Substitutions in a minibinder against an archaeal HEPN domain protein

A phenylalanine stands out among the many charged residues on one helical face of the target, a HEPN domain-containing protein from Archaea. A 77-residue minibinder is modelled with four strands lying across that face. All structures and outcomes here are computed rather than measured, with each change in binding inferred from how a structure prediction model scores the interface.

Target sequence: MDEKEQILRENFEEYFSSAEEELKKNKFNSATTLFFKAICAGIDLFLLKKEGEVPSSHTHRFRIVQDRHPELYAIIDKDFPFYQDSYTKKMDEEAAEMMREDAERIKELSEERKQGQGNI

Starting binder: NPVDLDAALNLETFIAKFIDEAGNLITVFARRRDGKITVYVIAQDPRGNLKSYSRRVIAADDPRARAIVAELIRRAQ

The two are predicted to dock like this:
């Protein structure tokens, strides 16, 4: 595992575990924000592992996933308005739980091997 | 309903987006895992602001799952 990959894994785990602690304390705004940071770290980990590059910016990340990774794009595009709202509006448990489920899915995708070759 | 409900209920991951008559962007996201389907329906007004959202967990074999998702979509519009 190279240094970049290890740093991205550690960033994901740090944001994710911190977000879970905030969720347990019913701090849904903080949880939402931190889960979104975990989502971004997970996407960058995915891109490093599958394509050998880490995005150079937030805009670059969106463009890459929109063009080449429709499930990742669907997740981050859906989640972004909640992340923005977490700064100025009261979030609820359902928003934070959605973000947690999405962060878990992205981590899962980053760990999958190439899809099976003997499918129908 | 502009959403393929069979796909929403049967695919491991499903997403669809459409613009309703009022100009709201409606996003339907569904994920099937562990015998359950988790469905989100999210409405953003024409300016892009969150208008509403809902989350529902449905047993994957619930015979009412199609009607439940259709109602969530209707209520979001």

The phenylalanine is target F82, and binder I42, L50 and Y53 gather around it. Each mutant is made from the reference, the best design so far, and compared with it. The starting binder is the first reference.

What does I42W, on the binder's third strand, do to the design?

Prediction: The mutant is inferior by the score. Isoleucine rests against target K78 and F82, whereas with tryptophan the binder cannot be placed reliably. The double ring may be too bulky for this spot, and I42 stays.

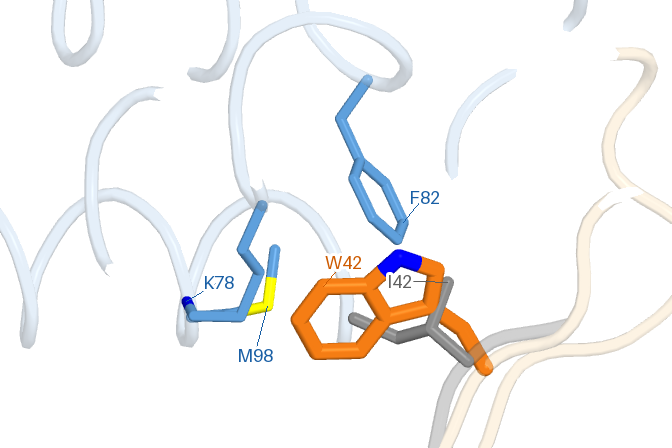
I42W is laid onto the reference pose, with the old side chain gray, the new one orange, and target K78, F82 and M98 blue. These views use one predicted model apiece and draw its polar contacts as dashes; some don't hold up in repeat predictions, and the text doesn't count them.

How does Y40K, on the same strand, fare?

Prediction: It comes out far behind. Tyrosine lies against target M98 and hydrogen bonds to target E101, while the lysine mutant has no dependable pose. A positive charge might seem to suit the glutamate, but a flexible chain probably cannot replace the ring's packing.

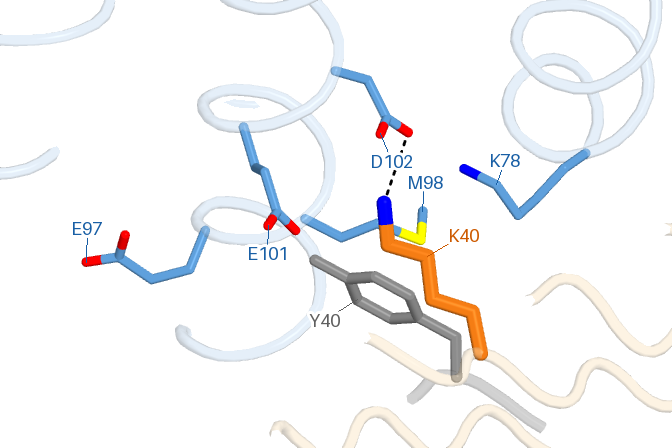
Y40K is shown with target K78, E97, M98, E101 and D102.

What follows from Y53G on the fourth strand?

Prediction: Glycine falls behind the reference. Tyrosine covers target F82, D92 and A95 and hydrogen bonds to that aspartate; without it, the binder's placement is uncertain. Removing the side chain likely leaves this patch bare and may also loosen the strand.

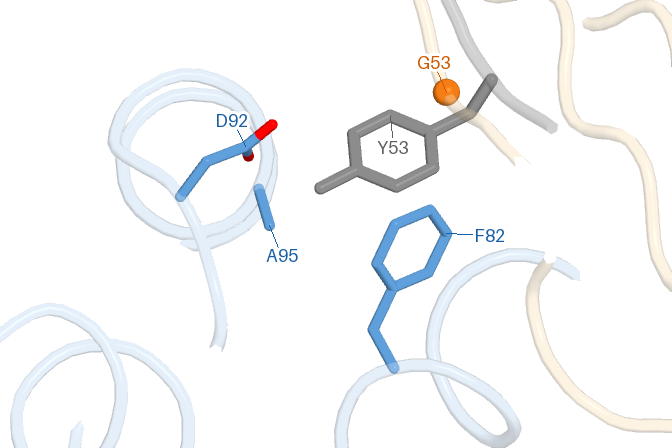
Y53G appears beside target F82, D92 and A95.

Where does I42F stand against the reference?

Prediction: The two are about level, so I42 is retained. Phenylalanine meets target K78 and F82 just as isoleucine does, and binder Y53 gains a hydrogen bond to the backbone of target A95. The position seems to have room for a single ring, though not for tryptophan.

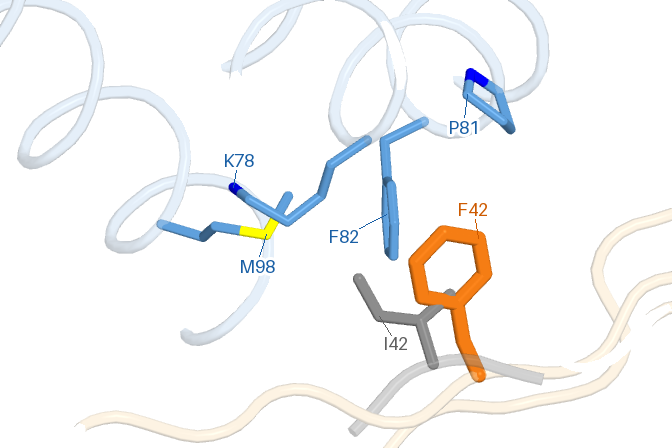
I42F is drawn with target K78, P81, F82 and M98.

What is the effect of L50A, in a binder loop?

Prediction: By the score, alanine is inferior. Leucine leans on target P81 and F82, and the mutant settles into no clear arrangement. A methyl group is probably too short to cover these nonpolar rings.

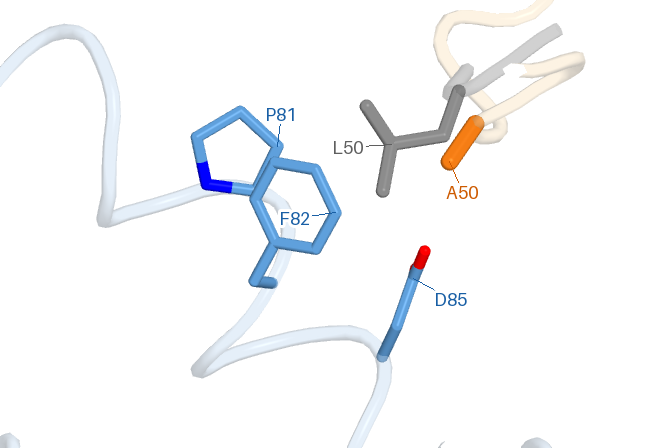
L50A is seen near target P81, F82 and D85.

How does R31K, on the second strand, compare?

Prediction: The score is about unchanged, and R31 stays. Arginine forms a salt bridge with target D102 but also sits near the positive charge of target R105. Lysine only grazes target E101, while binder I15 picks up contact with target D77. Losing an attraction and a repulsion together may even out.

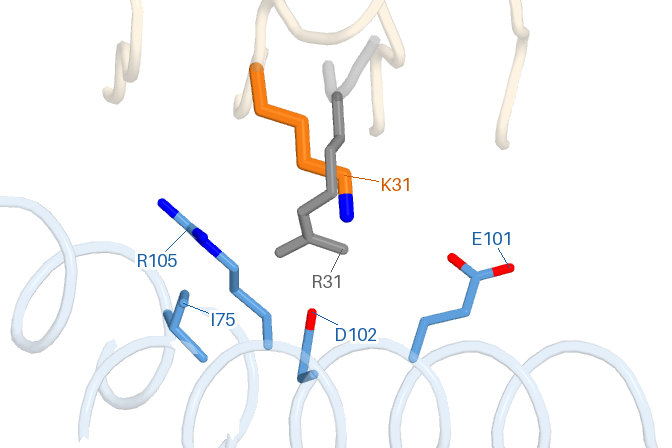
R31K is shown among target I75, E101, D102 and R105.

What happens with R33D, a charge reversal farther along that strand?

Prediction: It roughly ties with the reference and is not carried forward. The salt bridge from arginine to target E108 disappears, and aspartate finds no lasting partner; binder I15 again gains contact with target D77. That bridge appears to contribute little, as is common for ion pairs exposed to water.

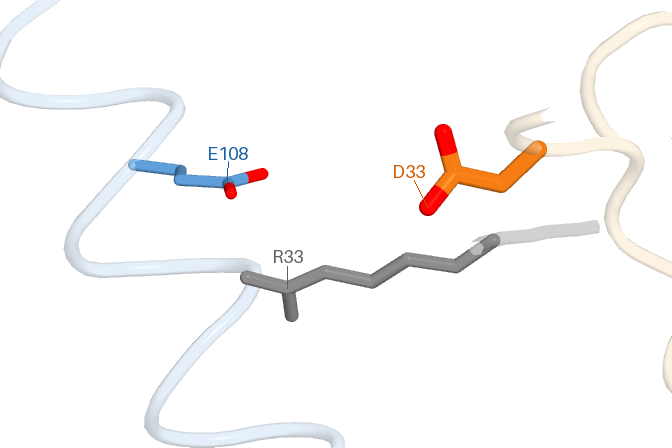
R33D is pictured with target E108.

How does the design respond to K17L on the first strand?

Prediction: This mutant is far inferior by the score. Lysine makes a salt bridge with target D77, and with leucine no trustworthy pose emerges. A nonpolar side chain presumably leaves the aspartate's charge without a partner.

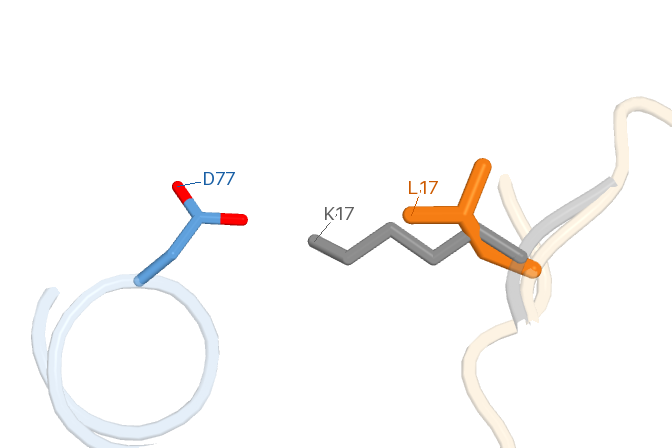
K17L is laid onto the reference pose beside target D77.

What about K17N, which puts a polar amide there?

Prediction: Asparagine comes out behind. The salt bridge to target D77 is lost, and the binder's position is unresolved. The amide can hydrogen bond, which may explain a smaller setback than with leucine, but it lacks lysine's reach and charge.

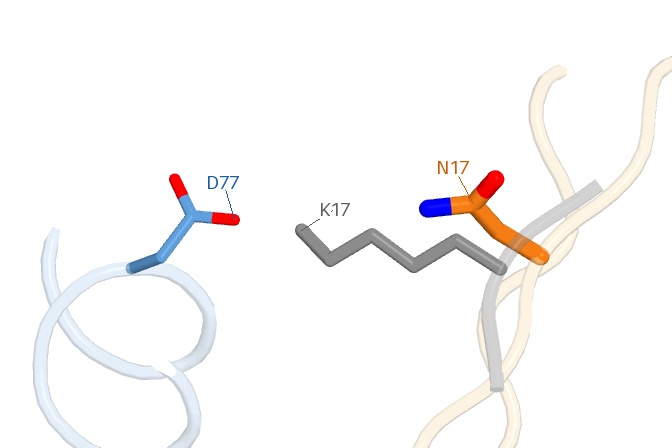
K17N is drawn next to target D77.

What does R55E do on the fourth strand?

Prediction: It puts the design far behind. Arginine pairs with target E101, whereas the glutamate mutant cannot be positioned with any certainty. Repulsion from this acidic stretch of helix is a likely cause.

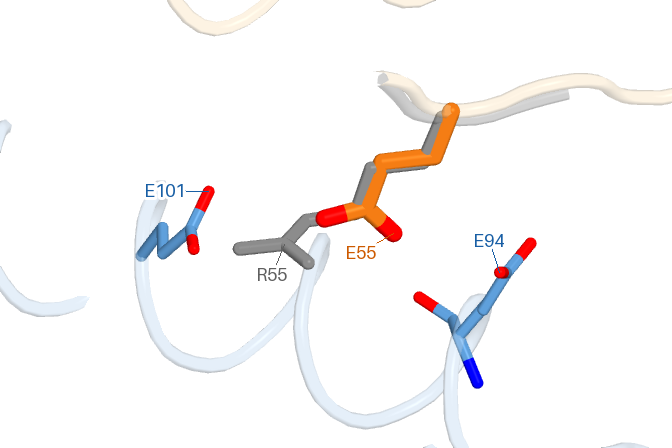
R55E is overlaid on the reference pose with target E94 and E101.

How does K17E rank?

Prediction: It is inferior by the score. The bridge to target D77 is gone and the binder adopts a different pose, where its E17 forms a salt bridge with target K37 and hydrogen bonds to target Y83 and Y87. Repulsion from the aspartate may prompt the move. Attractive contacts at one residue need not add up to a better interface.

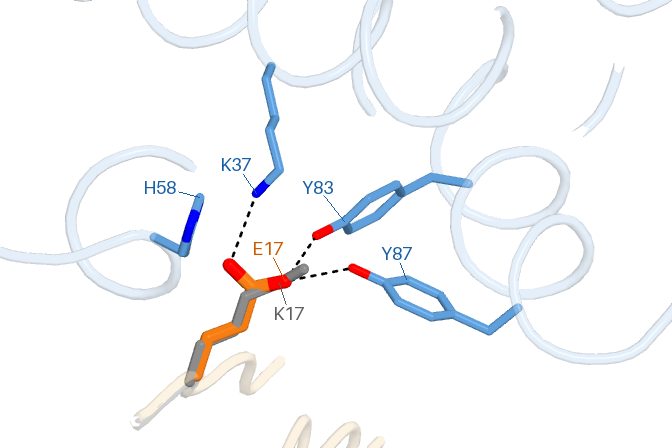
K17E is shown with target K37, H58, Y83 and Y87, the old binder laid onto the new pose.

What is the outcome of R55S?

Prediction: Serine runs about even with arginine, which remains in the reference. The salt bridge to target E101 gives way to a faint contact with target E94. The bridge thus looks dispensable, suggesting that R55E suffers from more than its loss.

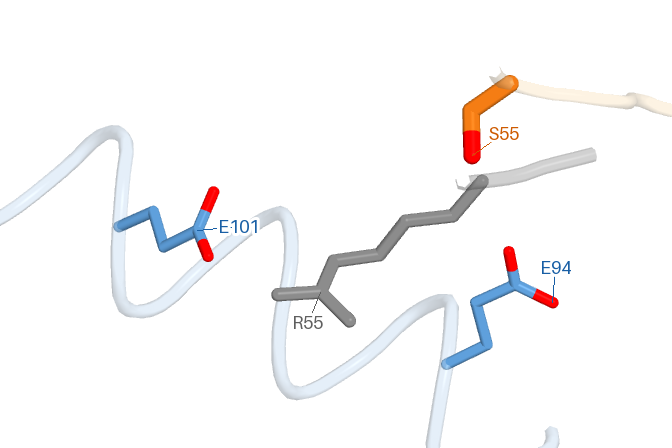
R55S appears with target E94 and E101.

How does Y53V fare?

Prediction: There is little difference by the score, and the reference stands. Valine loses the hydrogen bond to target D92 but sits against target F82 and E94. Elsewhere, binder R31 gains a salt bridge with target E101, and binder R33 meets target R105. Set beside glycine, this suggests that nonpolar packing matters more here than the hydroxyl.

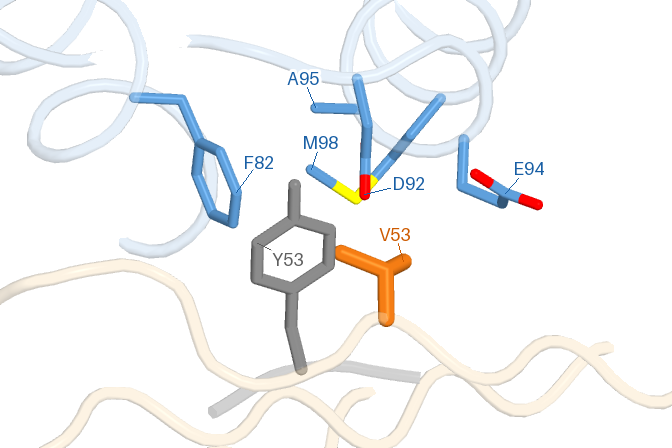
Y53V is seen with target F82, D92, E94, A95 and M98.

Where does R55N land?

Prediction: It comes out behind the reference. Asparagine gives up the salt bridge to target E101, and the complex is modelled only uncertainly. Serine loses the same bridge at no evident cost, so the contacts do not explain the difference.

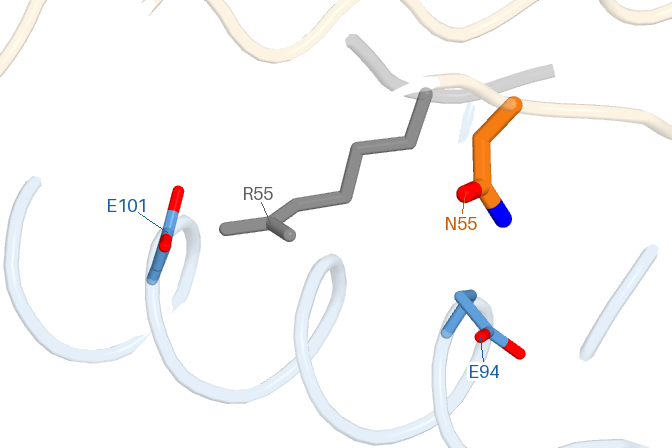
R55N is pictured near target E94 and E101.

What does K17M, with its long unbranched side chain, bring?

Prediction: Methionine is inferior by a wide margin. It resembles lysine in shape but cannot form the salt bridge with target D77, and no reliable pose results. Since every replacement tried here falls behind, the positive charge is probably what counts.

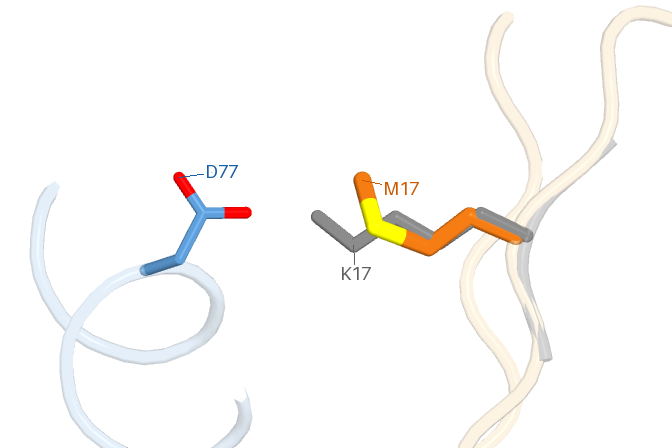
K17M is placed on the reference pose alongside target D77.

What comes of Q44R on the third strand?

Prediction: The mutant comes out far ahead and becomes the reference. Glutamine only brushes target P81, while arginine lies against it and forms a salt bridge with target D85, despite the like charge of nearby target K89. Binder I15 also gains contact with target D77 and K78, and binder R33 with target R105. The longer, charged side chain seems to suit a place where it can cover a proline and reach an aspartate.

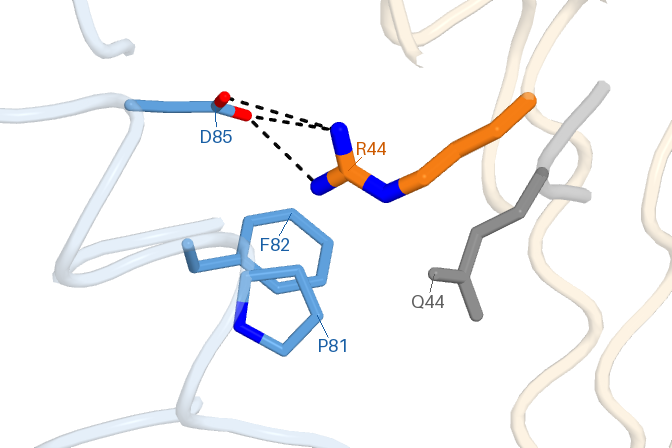
Q44R is drawn with target P81, F82 and D85.

With R44 in the binder, how does Y53L compare?

Prediction: Leucine is superior by the score and is carried forward. In this reference, tyrosine contacts target F82, E94 and A95 and hydrogen bonds to target D92 and the backbone of target A95. Leucine drops those hydrogen bonds, keeps the packing and extends it to target M98. Binder R31 now rests against target R105, while binder Y40 loses contact with target K78. Leucine may fill this largely nonpolar patch better than the shorter valine or the flat tyrosine.

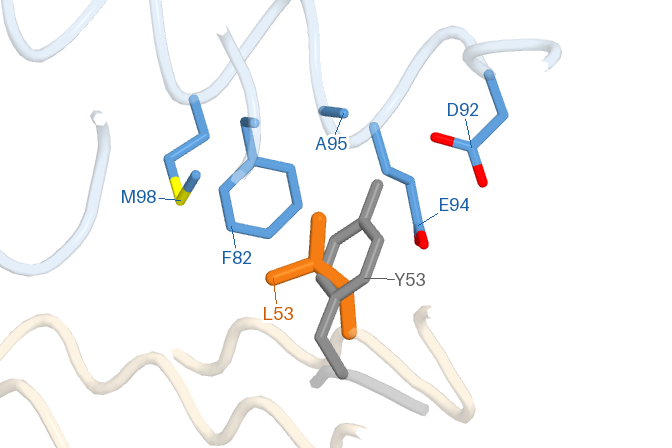
Y53L is shown among target F82, D92, E94, A95 and M98.

The best design overall carries Q44R and Y53L. It comes out far ahead of the starting binder in the prediction, and its interface is modelled with confidence.

Final binder: NPVDLDAALNLETFIAKFIDEAGNLITVFARRRDGKITVYVIARDPRGNLKSLSRRVIAADDPRARAIVAELIRRAQ

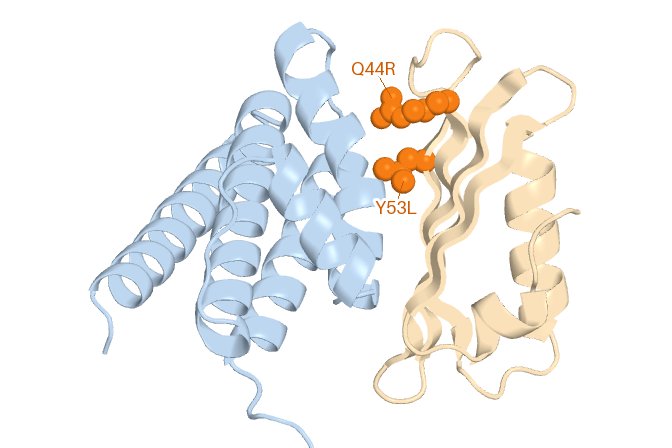
The whole final complex shows the target in pale blue and the binder in pale orange, with the side chains changed by Q44R and Y53L as orange spheres.

Against this target, the predictions favor well-fitted nonpolar side chains around target F82 and M98. On the binder, that means isoleucine or phenylalanine at 42, leucine at 50 and 53, and tyrosine at 40, which also hydrogen bonds to target E101. Binder T13, I15 and F29 extend the packing along the target helix from E71 to K78, although no substitution tests them.

Around that core, the predictions favor long, positive side chains facing the target's aspartates: binder K17 for target D77, and binder R44 for target D85. Other salt bridges appear less important, since R31K, R33D and R55S each leave predicted binding about the same. The binder changes to avoid, as computed, are losing the charge at 17, lysine at 40, tryptophan at 42, alanine at 50, glycine at 53, and asparagine or especially glutamate at 55.